# Shaping a minibinder against LysW

A lone tryptophan sits amid the acidic tail of our target, the lysine biosynthesis protein LysW.

Target sequence: MQVRYFILSENKFNMLKTECPVCGADVELNDGTVKGELLECGECGTELEVINLDPLSLAEAPKEEEDWGE

Starting minibinder, 75 residues: SRKAMIKLMKKIAVKELKRKIIERMKRKIRRVVAEARQNGNMAGAARAIERIREEIKEEFKRRKKVVIAAIEALQ

Predicted structure:
């Protein structure tokens, strides 16, 4: 068993995580998470949206102040 | 002034329209994700979310024009 393969196998067990864009707390995501999914930060309670999975990034969920070209 | 009041009415109505449409968009997204988790089709969920976002923005543009026209008819 090669060391390189062993290291890659360990990384497969890490959960997806990133920081809340509002409070900076760790936010963990399940393997089945999809782009555009809505979730809530466990620390500050802000509703968030998954903007991208690679790189993993979150933003606040849409609000009426968001610019839609109006 | 009457002109200032009409401008304020447009701003308030468009903001309220956007709030309602955003809430509906979020409900649709939550429903699509919940269904995908139940049946295991998460790739389809991602595509459906993109479609929901596009359709919602287009609906907002259409309804904004209607709302503004209705308020302008009060002048």
């Amino acid at each position: 068993m090669q060391v390189r393969y062993f290291i890659l196998s360990e990384n497969k067990f890490n959960m997806l995580k990133t920081e809340c864009p509002v409070c900076g707390a760790d936010v963990e995501l399940n393997d089945g998470t999809v782009k555009g999914e809505l979730l809530e930060c466990g620390e500050c309670g802000t509703e968030l949206e998954v903007i991208n999975l690679d790189p993993l990034s979150l933003a606040e969920a849409p609000k009426e102040e968001e610019d839609w070209g109006e | 002034s009457r002109k200032a009041m009409i401008k304020l009415m447009k701003k308030i109505a468009v903001k309220e329209l956007k709030r309602k449409i955003i809430e509906r968009m979020k409900r649709k997204i939550r429903r699509v994700v919940a269904e995908a988790r139940q049946n295991g089709n998460m790739a389809g969920a991602a595509r459906a979310i993109e479609r929901i976002r596009e359709e919602i923005k287009e609906e907002f543009k259409r309804r904004k024009k209607v709302v503004i026209a209705a308020i302008e008819a009060l002048q």

Nobody has measured binding here; all structures and outcomes are computed predictions. Each candidate is made from, and compared with, the current lead, the best design so far. Residues belong to the binder unless marked as the target's.

## p.Leu8Ala

Leu8, in helix 1, has no lasting target contact. What does trimming it to alanine do?

Result: The ranking hardly moves. Alanine also makes no steady contact, which probably explains why.

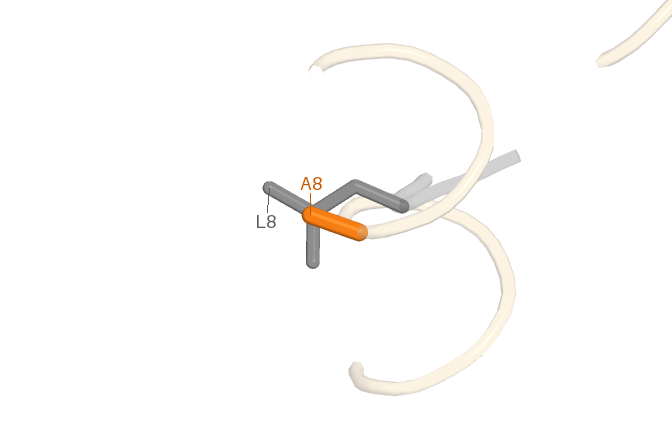
Close-up of p.Leu8Ala, old side chain gray and new orange; target residues, blue elsewhere, are too distant to draw. Here and below, any dashes link polar atoms that lie close in one sampled model; only those that persist from model to model count as bonds in the text.

## p.Ile29Leu

Ile29, in helix 1, rests against target Leu38. Does its isomer leucine behave differently?

Result: The candidate ranks about level. Leucine keeps the contact, suggesting that either hydrophobic shape fits.

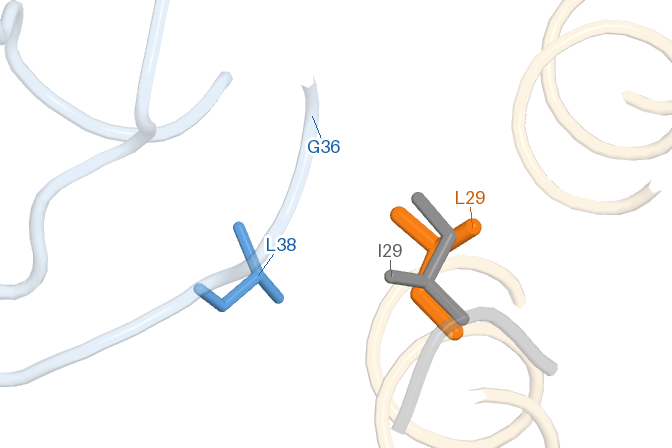
p.Ile29Leu beside target Gly36 and Leu38.

## p.Lys61His and p.Lys64Arg

In helix 2, Lys61 grazes target Trp68 and Lys64 meets target Glu70. How do histidine and arginine compare?

Result: The modelled interaction gets stronger, making this the current lead. His61 hydrogen-bonds to the target's Trp68 backbone and touches its Gly69, while Arg64 still meets target Glu70. Histidine's contacts may help, but neither substitution is tested alone.

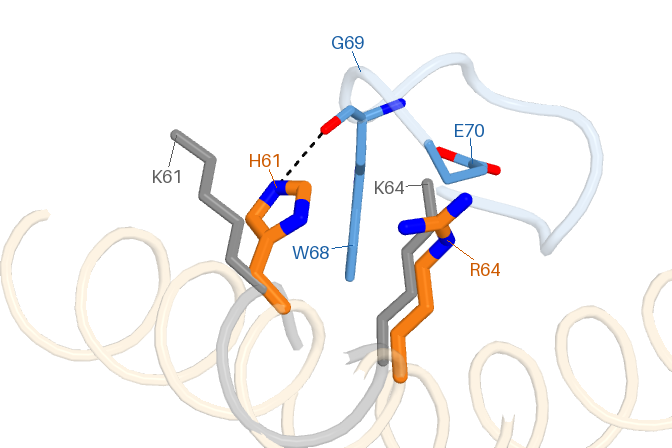
p.Lys61His and p.Lys64Arg with target Trp68, Gly69 and Glu70.

## p.Arg64Pro

Can proline stand in for the new Arg64 against target Glu70?

Result: This ranks far worse. Pro64 loses the contact, and Lys18 loses its hydrogen bonds to the target backbone. Proline may distort helix 2 and unsettle the target's tail.

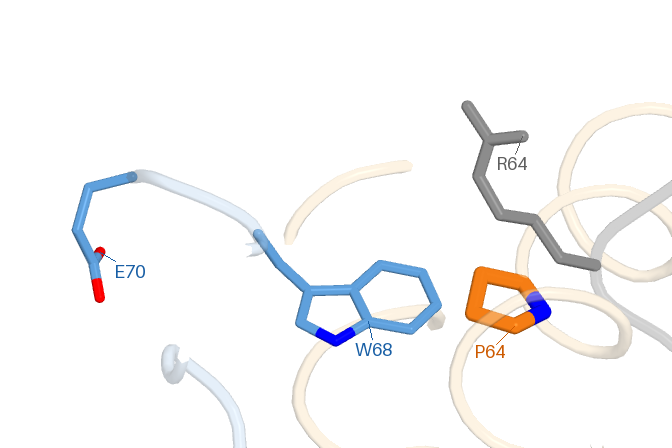
p.Arg64Pro near target Trp68 and Glu70.

## p.Phe60Tyr

Phe60, in helix 2, lies against target Trp68 and Glu70. What does tyrosine's extra hydroxyl change?

Result: Essentially nothing, so the current lead stays. Both contacts persist, presumably because the aromatic ring does.

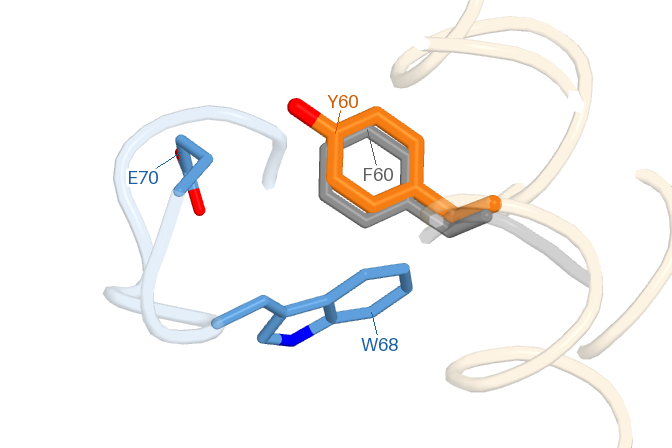
p.Phe60Tyr with target Trp68 and Glu70.

## p.Lys26Val

Lys26, in helix 1, touches target Leu38, forms a salt bridge with target Glu47 and hydrogen-bonds to the target's Pro62 backbone. How does valine fare?

Result: It ranks far worse, and the binder cannot be placed reliably. A likely cause is that short, nonpolar valine can supply neither polar link.

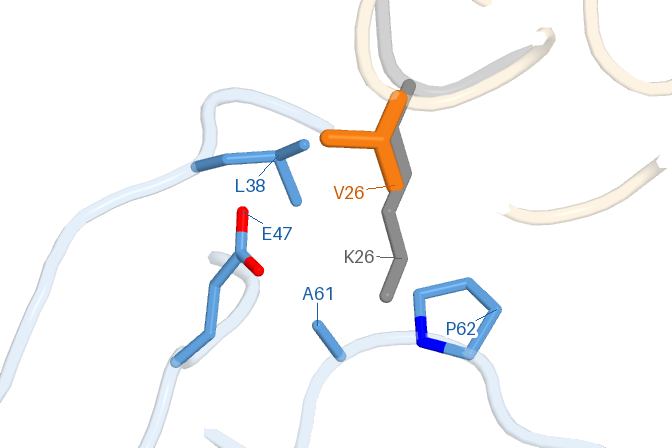
p.Lys26Val with target Leu38, Glu47 and Pro62.

## p.Lys18Ala

Lys18, in helix 1, hydrogen-bonds to the target backbone at Glu64 and Glu66, lies against target Trp68 and pairs with target Glu70. What happens with alanine?

Result: The modelled interaction gets much weaker. Ala18 merely touches target Glu64 and Glu65, and helix 2 loses tail contacts. Although Lys15 gains a salt bridge to target Glu64, Lys18 seems necessary to organize the tail.

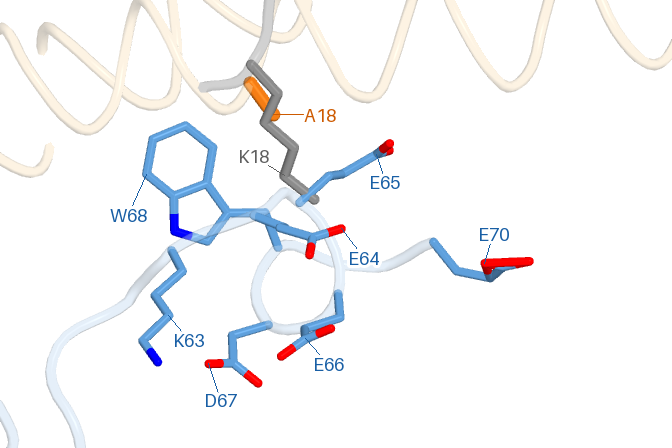
p.Lys18Ala among target Glu64, Glu66, Trp68 and Glu70.

## p.Lys26Arg

Lys26 links target Glu47 and Pro62. How does arginine, also positive, compare?

Result: The candidate ranks worse. Arg26 keeps both polar links, but its packing shifts from target Pro62 to target Ala61. Its broader tip may fit less comfortably.

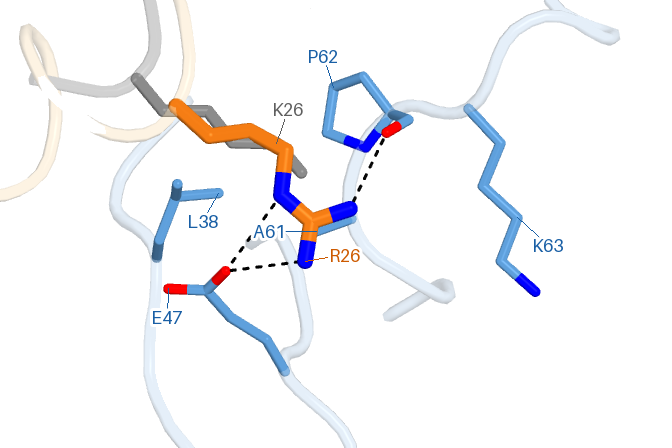
p.Lys26Arg near target Glu47, Ala61 and Pro62.

## p.Lys26Arg and p.Phe60Trp

What if arginine again replaces Lys26 at target Glu47, while tryptophan replaces Phe60 against target Trp68 and Glu70?

Result: The modelled interaction gets weaker. Trp60 touches only target Trp68, and the salt bridge to target Glu70 passes from Lys18 to Arg64. Arg26 alone also ranks worse, so tryptophan need not be responsible.

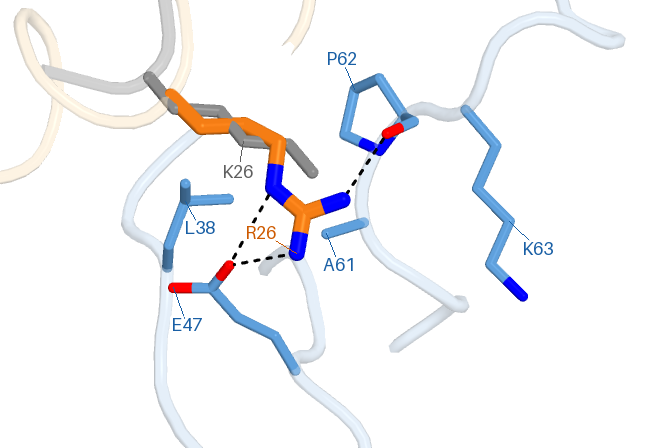
p.Lys26Arg with target Leu38, Glu47 and Pro62.

## p.Val33Asn and p.Ile49Leu

Val33, in helix 1, meets target Glu37, and Ile49, in helix 2, covers target Gly36. Do asparagine and leucine suit this strand?

Result: Together they rank far worse. Both contacts survive, leaving the drop unexplained and each substitution's share unknown.

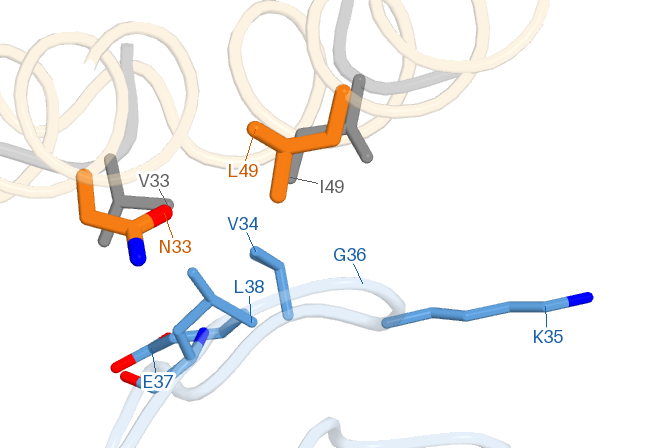
p.Val33Asn and p.Ile49Leu along target Val34 to Leu38.

## p.Phe60Ala

Phe60 sets its ring against target Trp68 and Glu70. What follows when alanine replaces it?

Result: A much weaker modelled interaction. Ala60 still touches target Trp68, but both it and Arg64 lose target Glu70, and Lys18 loses a backbone hydrogen bond. The ring probably braces the tail.

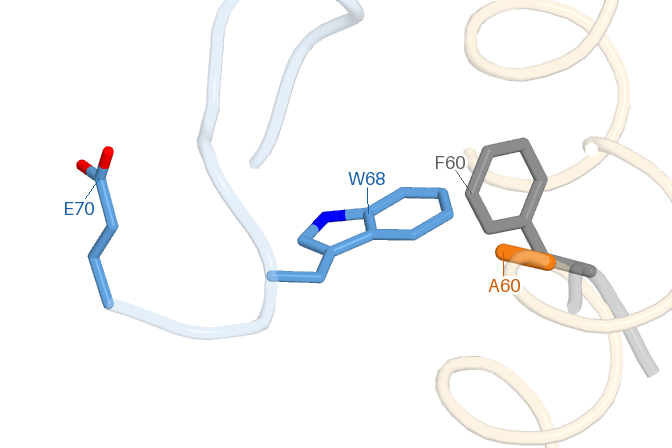
p.Phe60Ala beside target Trp68 and Glu70.

## p.Arg19Lys and p.Arg53Pro

Arg19, in helix 1, brushes target Glu64, while Arg53, in helix 2, forms a salt bridge with target Glu49. What do lysine and proline bring?

Result: The ranking holds steady, and neither is kept. Lys19 remains marginal, Pro53 loses the bridge, and Val14 gains contact with target Glu70. The bridge appears dispensable, though the contacts do not explain why the helix tolerates proline.

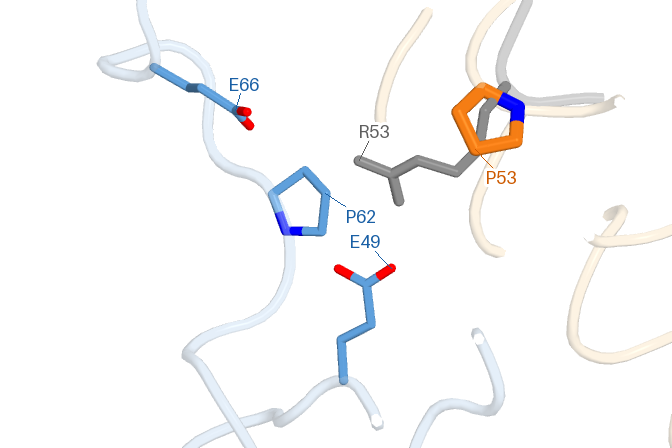
p.Arg53Pro with target Glu49, Pro62 and Glu66.

## p.Lys26Thr

Can small, polar threonine serve where Lys26 meets target Leu38, Glu47 and Pro62?

Result: It ranks worse. Thr26 retains only target Leu38, probably lacking the reach and charge for the polar links.

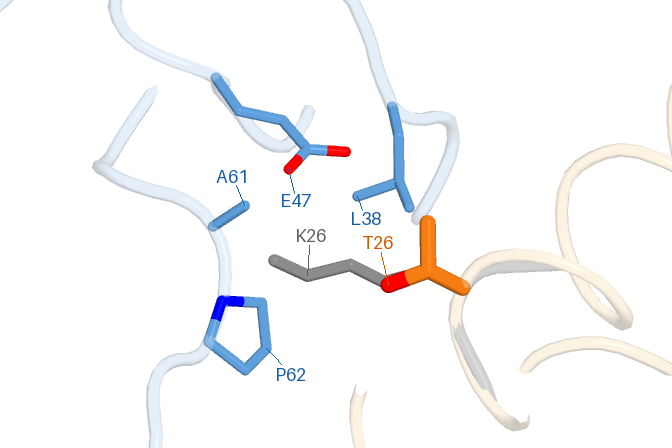
p.Lys26Thr near target Leu38, Glu47 and Pro62.

## p.Ala45Val

Ala45, in helix 2, scarcely reaches target Val34. What does the bulkier valine do?

Result: The candidate ranks better and becomes the current lead. Val45 settles against target Val34, plausibly filling a small hydrophobic gap.

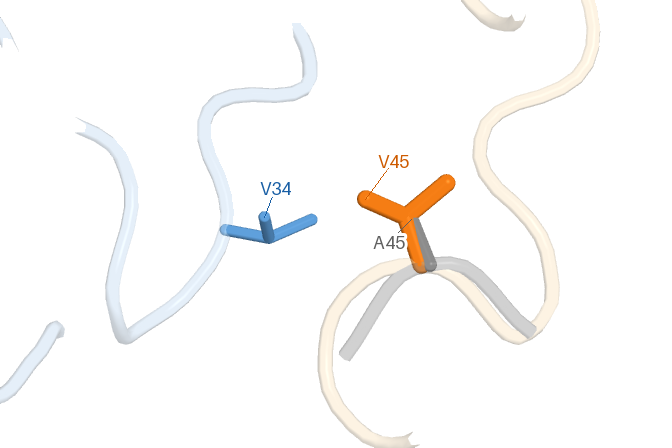
p.Ala45Val facing target Val34.

## p.Val33Asp and p.Phe60Leu

Val33 touches target Glu37, and Phe60 meets target Trp68 and Glu70. How do aspartate and leucine fare?

Result: The pair ranks far worse, with no dependable binding arrangement. Aspartate may repel target Glu37 and leucine may brace the tail poorly, but their effects cannot be separated.

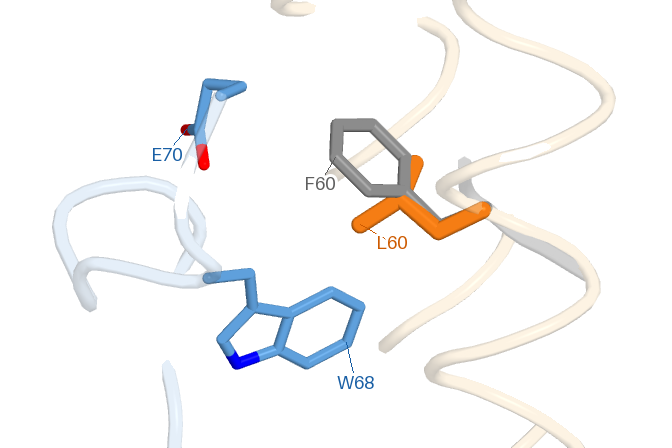
p.Phe60Leu laid onto the earlier design's pose, with target Trp68 and Glu70.

## p.Lys18Tyr

Lys18 bonds to the tail's backbone and pairs with target Glu70. Is tyrosine, another hydrogen-bond donor, an alternative?

Result: The modelled interaction gets far weaker. Tyr18 keeps the backbone bonds but loses the salt bridge, and Ile21 loses target Trp68. Hydrogen bonding alone seems insufficient; charge and shape probably matter too.

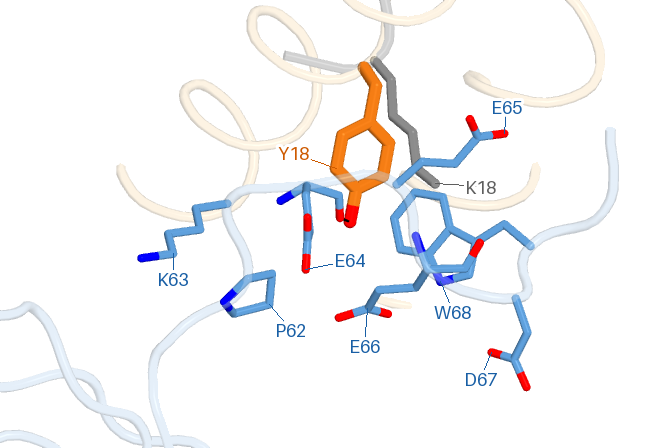
p.Lys18Tyr among target Glu64, Glu65, Glu66 and Trp68.

## p.Ile56Ser

Ile56, in helix 2, presses against target Trp68. What comes of a small, polar serine here?

Result: The modelled interaction gets stronger, and this becomes the current lead. Ser56 only skims target Trp68, which Met25 now reaches, while Ile22 and Lys26 shed some packing. The extra room may let the tryptophan sit better.

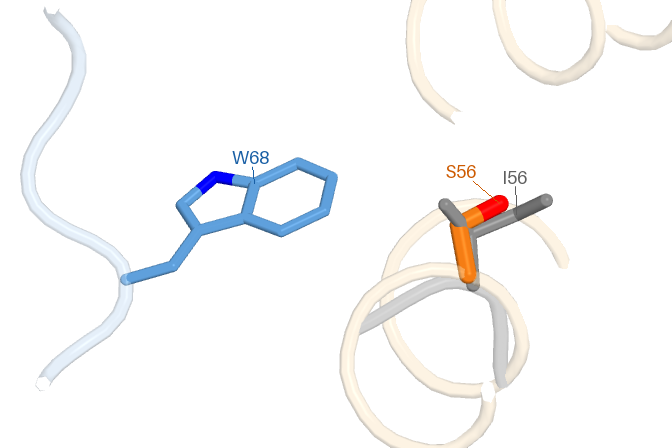
p.Ile56Ser beside target Trp68.

## p.Lys26Leu and p.Ile49Thr

Lys26 ties target Glu47 to the target's Pro62 backbone, and Ile49 covers target Gly36. What about leucine and threonine?

Result: This candidate ranks far worse. Leu26 touches target Leu38 and Pro62 without either polar link, and Thr49 keeps target Gly36. Losing lysine probably hurts, though threonine may contribute.

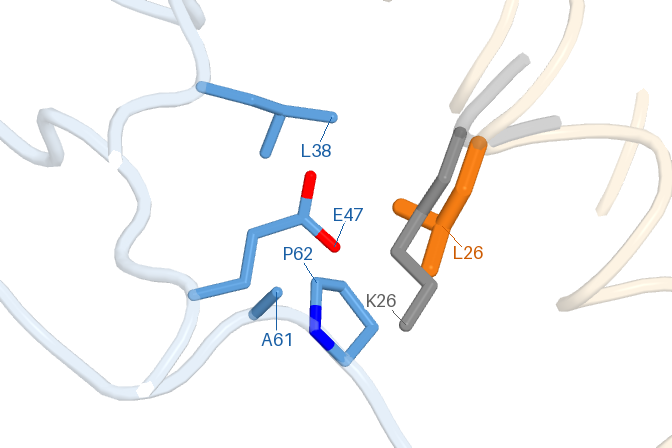
p.Lys26Leu with target Leu38, Glu47 and Pro62.

## p.Lys18Ile

Besides its polar links, Lys18 lies along target Glu64 and Trp68. How does hydrophobic isoleucine do?

Result: Far worse in the ranking. Ile18 keeps those two contacts but loses the backbone bonds and salt bridge, suggesting that packing cannot replace lysine's charged tip.

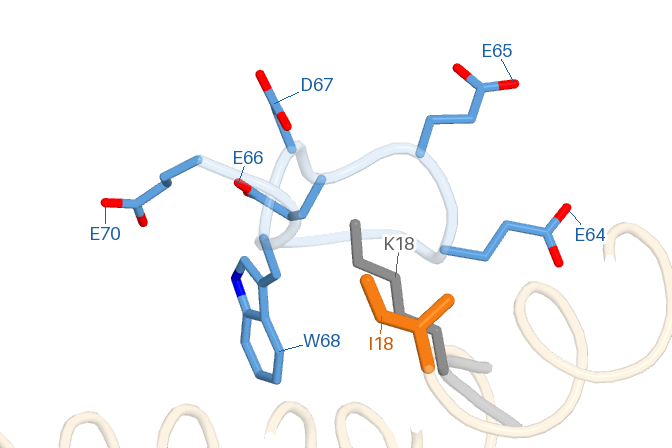
p.Lys18Ile near target Glu64, Glu66, Trp68 and Glu70.

## What LysW wants from a binder

The best design carries p.Ala45Val, p.Ile56Ser, p.Lys61His and p.Lys64Arg. It ranks far better than the start, with a confidently predicted interface.

Final sequence: SRKAMIKLMKKIAVKELKRKIIERMKRKIRRVVAEARQNGNMAGVARAIERIREESKEEFHRRRKVVIAAIEALQ

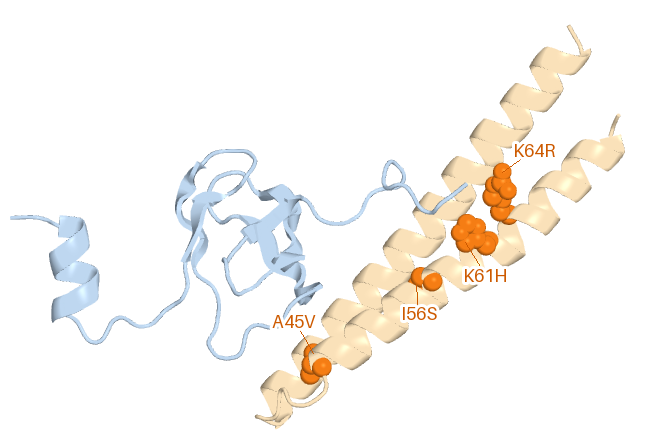
The final complex, target pale blue and binder pale orange, with side chains that differ from the start as orange spheres.

The predictions favor lysine at binder positions 18 and 26, each joining a target carboxylate to the target backbone. Around target Trp68, they favor phenylalanine or tyrosine at 60, a small serine at 56, and His61 together with Arg64. Across target Val34 to Leu38, they favor hydrophobic cover: Val45, isoleucine or leucine at 29, and Val33 with Ile49, although those last two are never varied alone.

They disfavor replacing either key lysine (even with arginine at 26), removing the ring at 60, and placing proline at 64.